# A nanobody against a group 1 truncated hemoglobin

## The starting design and its site

The starting design was a 120-residue nanobody set against a group 1 truncated hemoglobin from unclassified Alphaproteobacteria. All structures and binding effects here came from computation, not measurement.

Target sequence: MPNQGQTLFERIGGEFTINAVVDEFYDRVLNDDRINYFFDNISMDMQIRKLKVFLKLAFEEQKTYPSFEMRKAHAPLVERGLNDTHIDILLEHMTQTLKIHKVPLDVIEETINKIEKYRDDVLNR

Starting nanobody: QVQLQESGGGLVQPGGSLRLSCAASGSISRLFPMGWYRQAPGKQREQVATISSFGIARYADSVKGRFTISRDNAKNTVYLQMNSLKPEDTAVYYCNAKVTDRKGWLINSWGQGTQVTVSS

Predicted structure:
């Protein structure tokens, strides 16, 4: 096995960092009126848990989140107008959150690139 | 349930100042952004200023430089300092907070509003 410095999970700072990043990410998102209405009437605890699981999977080199589940989860939002502009807003909030938590830029870039692979699934296209 | 109590509204001369306060109480698991929106007669409600629990503030262009939002997380309270008030600022000002209840559901909570009137 490569040394521990090679897994993205370890390089981002482990579970403690993931928990802090997710909490601040949603704080930023909910403060942004351009996108926060998509979160009305949902279980926020469930959303937080889902993102933590997703980031943990994104940090594992050989695992992907199932396309069917991603599409199913976001299809109602697409019907409400979720589009590329909203994805860009979310990715910028994630980028800024990772920066504030002092995640190295190369690790941030790798993380964002992995999330980006799901854009078409999220938009159901 | 979550309750928001506004205070600090009133009648003021152009160029004057007011400070609005809003305290959140009730069954709160987590308090996310708080802020202020306003609605003048015949107009749609608009954002004035919001502030995240981590202290990140956002302002409408029309109030930037004149209004300052702040919050005290220990008291679950948000403040809006309104300086250089203009007749165009006349509106009912509503406090808003996004909170989770004990079951983790996001609640978008609103206060009853406080009148701000700027007139000579």

Residues are numbered sequentially along each chain, not by an antibody scheme.

The nanobody's CDR2 lay along an acidic target helix, where S52, S53 and F54 hydrogen-bonded to target D27, and T50 and I56 to target N31. Salt bridges joined binder R30 to target D23 and binder R58 to target D32. CDR3 ran beside the target's N41–D45 stretch, pairing backbone to backbone through G104 and L106. Binder F32, P33, K98 and L106 gathered around target L30.

Each step edited the baseline, the best design up to that point. All edits were to the binder.

## CDR3 and the target's hydrophobic patch

Step 1 evaluated G104->V/L106->M, and the binder was predicted to bind far more weakly than the baseline. No reliable pose emerged. G104 had made backbone hydrogen bonds with target M44 and D45, while L106 had rested on target L30, F39 and M44. Branched valine may have strained the loop, or flexible methionine may have fitted the patch less well.

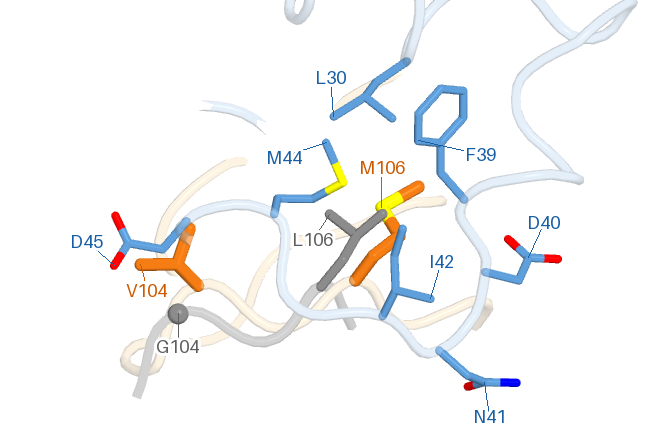
G104->V/L106->M near target L30, F39, M44 and D45, with old side chains gray, new ones orange and target residues blue. Throughout, dashed lines are the polar contacts of just the one model drawn; only those that persist from model to model count as bonds in the text.

In step 2, K98->R/L106->E likely disfavored complex formation strongly, and the model could not place the binder with confidence. K98 had lain against target L30 and N36, and arginine kept its charge. Glutamate, however, put a charge where leucine had met a hydrophobic patch, making it the more plausible culprit.

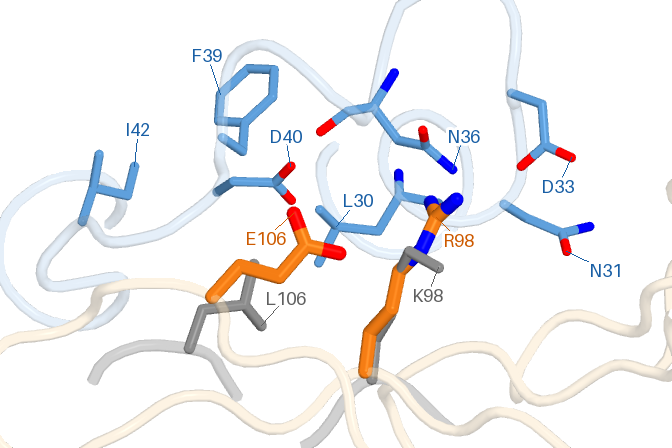
K98->R/L106->E, overlaid on the baseline pose, near target L30, N36, F39 and D40.

Step 3 brought F32->W/G104->R/L106->F and a much looser predicted binder. W32 reached beyond target L30 to Y26, D27 and I48, and R104 formed a salt bridge with target D45. But the backbone bonds to target D45 and I42 disappeared, as did the hydrogen bonds from S52 and F54 to target D27. The added bulk may have shifted the whole binder.

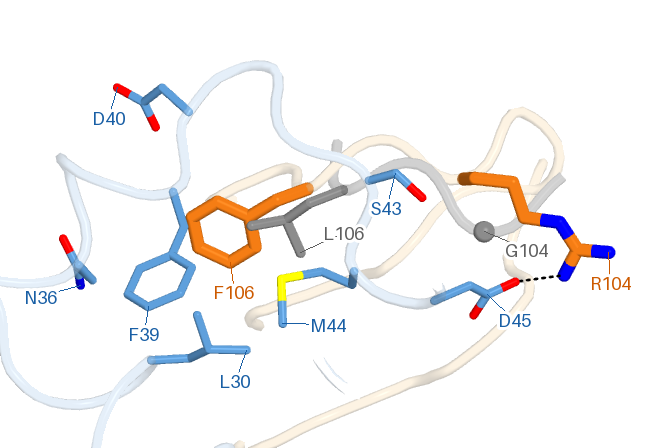
G104->R and L106->F near target L30, F39, M44 and D45.

## CDR2 and the acidic helix

Step 4 tested T50->Y/F54->K, which was expected to bind far more weakly, with no dependable pose. T50 had hydrogen-bonded to target N31, and F54 had covered target E24 and D27. Tyrosine may have been too large for threonine's place, and lysine, though opposite in charge to the helix, lacked the ring's flat surface.

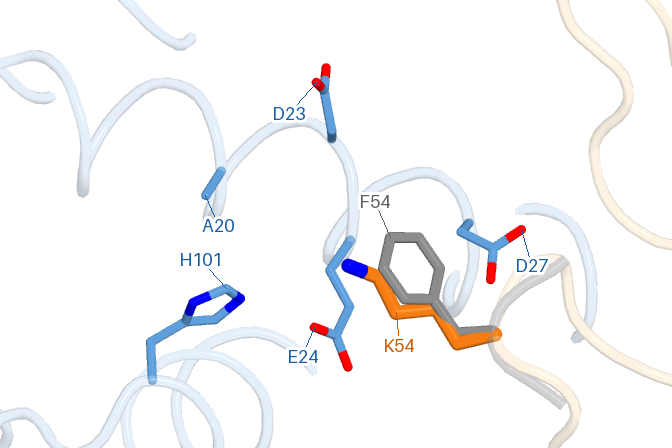
F54->K, overlaid on the baseline pose, near target D23, E24 and D27.

R30->I/F54->Y/G104->S, in step 5, likely hindered complex formation severely, and the pose was unresolved. Isoleucine could not keep R30's salt bridge with target D23. The other edits added a hydroxyl to the ring over the target helix and a side chain to the glycine beside target M44. Their shares of the loss could not be separated.

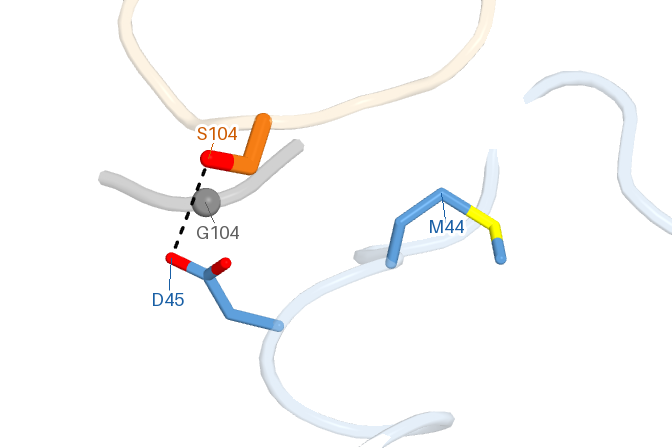
G104->S beside target M44 and D45.

With T50->Y/S53->E, step 6 gave a far looser binder in the prediction and no settled pose. S53 had bonded to target D27 through both backbone and side chain, so glutamate probably brought like charges together. Tyrosine again threatened to crowd target N31.

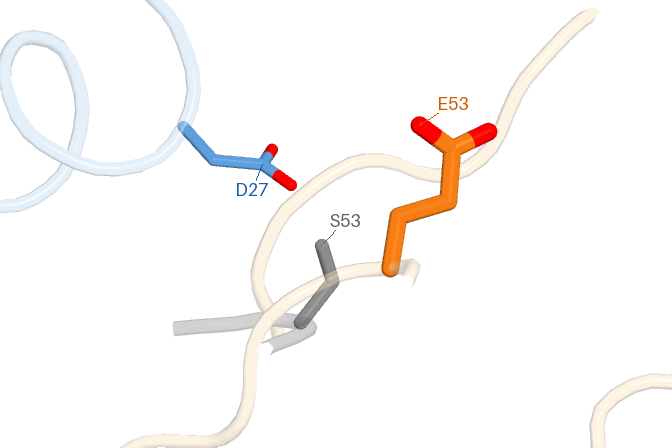
S53->E beside target D27.

## The loops around target L30 and N31

Step 7 evaluated P33->V/K98->G. Predicted binding was much weaker, and no convincing complex formed. P33 had sat against target L30 and N31, and K98 against target L30 and N36. The edits removed proline's rigidity and lysine's entire side chain, plausibly loosening the center of the interface.

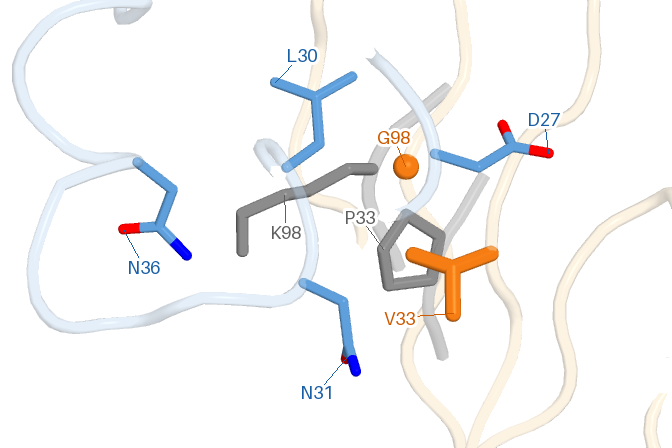
P33->V/K98->G near target D27, L30, N31 and N36.

In step 8, K98->R/L106->I likely worked strongly against complex formation, leaving the pose uncertain. Both edits were conservative, and the contacts offered no clear explanation. Isoleucine branches closer to the backbone than leucine and may have reached target L30 less well.

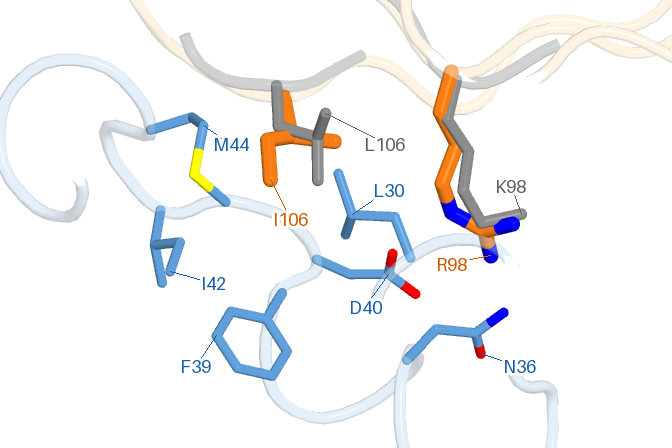
K98->R/L106->I near target L30, N36, F39 and M44.

Step 9 made T50->S/S52->R/F54->M, yielding a binder modelled as far looser. S50 kept the hydrogen bond to target N31. R52 traded serine's bond to target D27 for a salt bridge with target E24, but came close to the like charge of target R28. M54 only grazed the helix. I56's backbone bond to target N31 and R58's salt bridge also vanished, suggesting that CDR2 had been displaced.

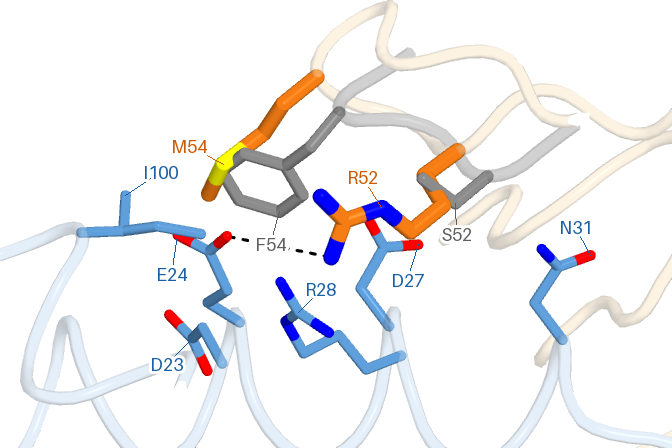
S52->R and F54->M near target E24, D27, R28 and N31.

## The target's N41–S43 loop and the helix flank

Step 10 evaluated I56->T/W105->I, which was predicted to bind more strongly and became the baseline. T56 no longer leaned on target R28 but kept the backbone bond to target N31. I105 covered target N41, I42 and S43 as tryptophan had. L106 gained a backbone bond with target N41, and N108 a hydrogen bond to target D40, while R30's salt bridge and G104's bond to target D45 were lost. The smaller residue at 105 may have let CDR3 settle against the loop, though neither edit was tested alone.

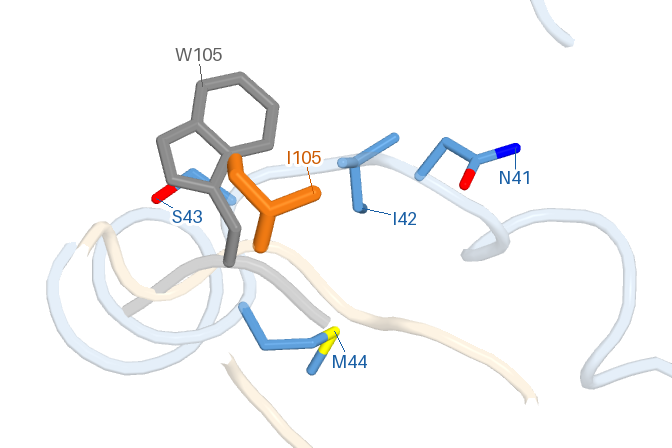
W105->I against target N41, I42, S43 and M44.

R30->W/F54->L, in step 11, likely disfavored complex formation by a wide margin. R30 had only brushed the target, but F54 had spread over target D23, E24 and D27. Neither replacement held a lasting contact. K98 found a salt bridge with target D40 but left target L30, and R58 lost target D32. Removing the ring may have unseated this side of the binder.

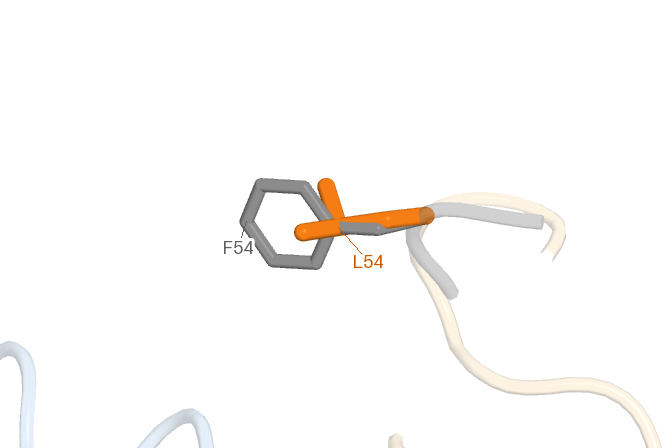
F54->L, with the baseline overlaid on the variant's pose and no target residue near enough to be drawn.

Step 12 brought F54->M/T100->I/I105->G and a much looser predicted binder with no trustworthy pose. T100 had touched target M44, and isoleucine made it bulkier and nonpolar. Losing both the ring at 54 and the side chain over target N41–S43 probably weakened two separate parts of the interface.

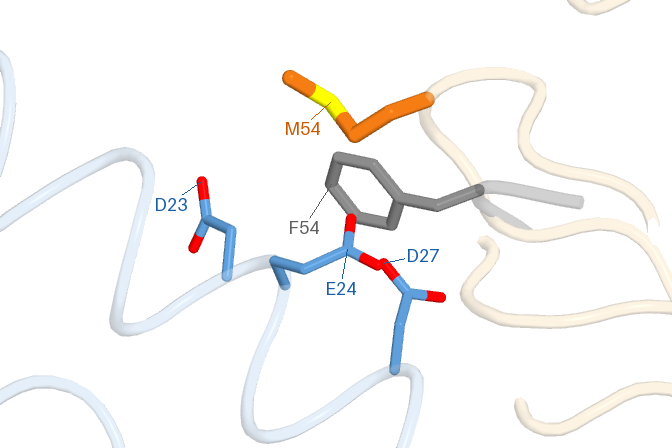
F54->M near target D23, E24 and D27.

Step 13 tested F32->Y/S53->A/K103->R. This binder was expected to bind more strongly and was carried forward. Y32 stayed on target L30 but left target I48. A53 kept the backbone bond to target D27, suggesting that serine's hydroxyl was dispensable. K103 had skimmed target S43, whereas R103 made no stable contact. R30 regained its salt bridge with target D23, and K98 left target L30. These changes did not clearly explain the gain.

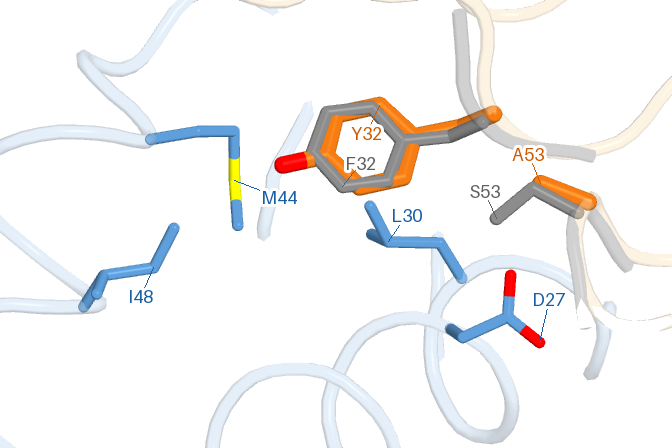
F32->Y and S53->A near target D27, L30, M44 and I48.

## Target N31 and its neighbors

In step 14, T50->W/L106->D likely impaired complex formation greatly, and no credible pose was found. Tryptophan put a large ring where threonine had bonded to target N31, and aspartate put a charge against target L30, F39 and M44. Either could have been enough.

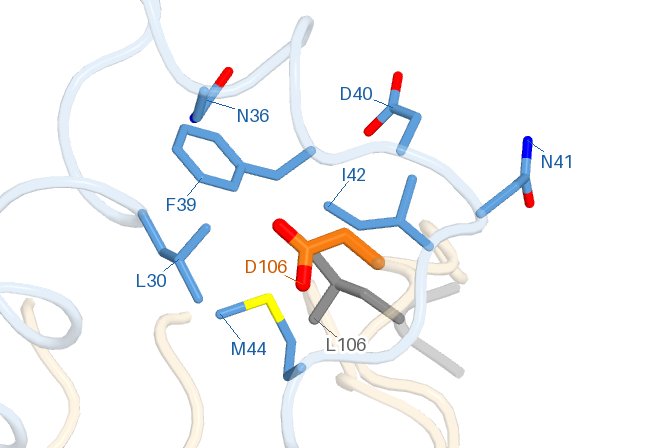
L106->D, overlaid on the baseline pose, near target L30, F39 and M44.

With R30->K/P33->Y, step 15 produced a far looser binder in the model. K30 paired with target D27 instead of D23. Y33 bonded to target N31 and reached target D33, but gave up proline's contact with target L30. K98 gained a salt bridge with target D40, yet T56 lost its bond to target N31, and binder Y37 no longer rested on target D33. The larger ring may have pushed its neighbors aside.

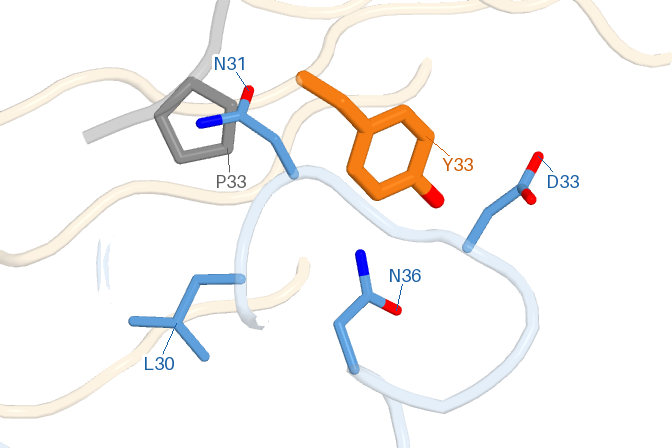
P33->Y near target L30, N31, D33 and N36.

Step 16 evaluated A53->P/R58->L, and predicted binding was weaker than the baseline's. Proline, which has no backbone NH, touched target D27 without alanine's hydrogen bond. L58 stayed on target N31 and removed the like charge near target R34, but lost the salt bridge with target D32. The missing polar bonds probably outweighed that relief.

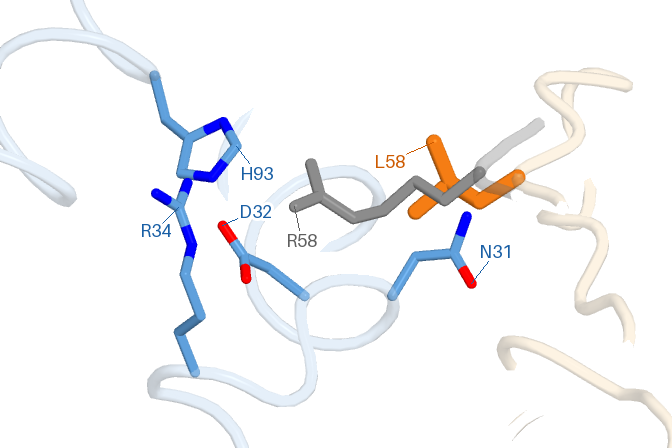
R58->L near target N31, D32 and R34.

## Target N36 to M44

K98->R/V99->A, in step 17, likely favored complex formation, and the variant became the baseline. Lysine had merely rested on target N36. Arginine, with its longer reach and extra donors, also hydrogen-bonded to it and formed a salt bridge with target D40, which N108 released. Position 99 made no sustained contact before or after, though it may have affected loop shape. The same arginine had accompanied the losses in steps 2 and 8, but there L106 was also replaced and the baseline differed.

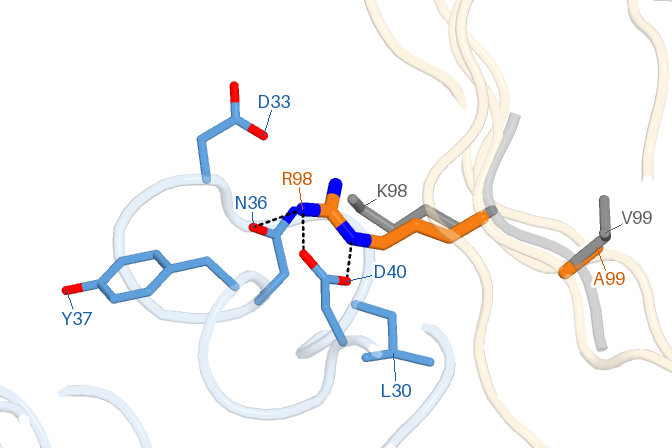
K98->R/V99->A near target L30, N36 and D40.

Step 18 made F54->I/L106->I, giving a looser predicted binder. I54 kept the backbone bond to target D27 but no longer covered target D23 and E24. I106 kept its backbone bonds and touched target F39, D40 and M44, but missed target L30. Y32 gained contact with target M44, apparently too little to compensate.

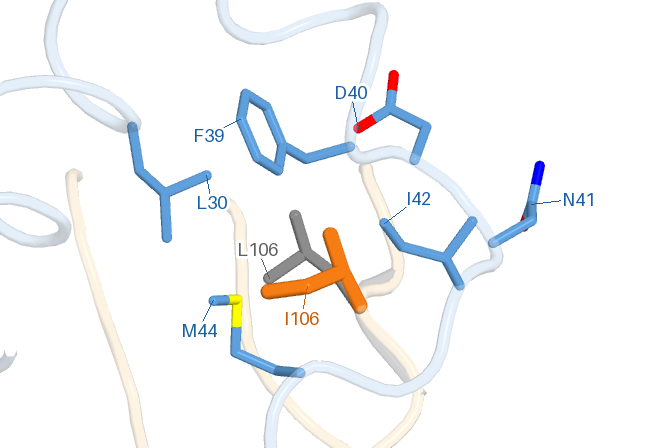
L106->I near target L30, F39, D40 and M44.

## The whole interface

The best design came from step 17 and carried F32->Y/S53->A/I56->T/K98->R/V99->A/K103->R/W105->I. It was predicted to bind far better than the start, with a confidently modelled interface.

Final nanobody: QVQLQESGGGLVQPGGSLRLSCAASGSISRLYPMGWYRQAPGKQREQVATISAFGTARYADSVKGRFTISRDNAKNTVYLQMNSLKPEDTAVYYCNARATDRRGILINSWGQGTQVTVSS

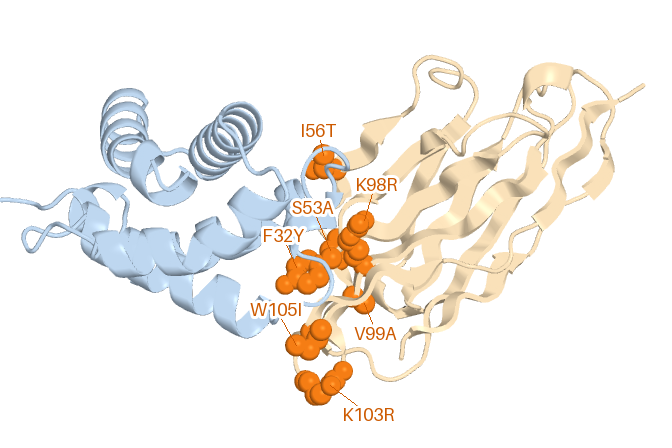
The final complex, with the target pale blue, the binder pale orange and side chains that differ from the start as orange spheres.

## What this target wants

Because edits always came in groups, single-position preferences are inferences. The predictions favored leucine at binder 106, against target L30, F39 and M44, and phenylalanine at 54, over target D23, E24 and D27. Every variant replacing either fared worse, even with similar side chains.

Around target D27 and N31, they favored compact binder residues: P33, T50, S52, and A53 and T56 with their backbone hydrogen bonds. Beside the target's N41–M44 stretch, they favored G104 and the medium-sized, nonpolar I105, with CDR3 paired backbone to backbone. Tyrosine at 32 suited target L30, and arginines at 30, 58 and 98 matched target D23, D32 and D40.

The predictions argued against acidic residues at binder 53 or 106, proline at 53, and bulky ones at 33, 50, 52 or 104. New salt bridges did not rescue designs that lost CDR2's hold on the target helix.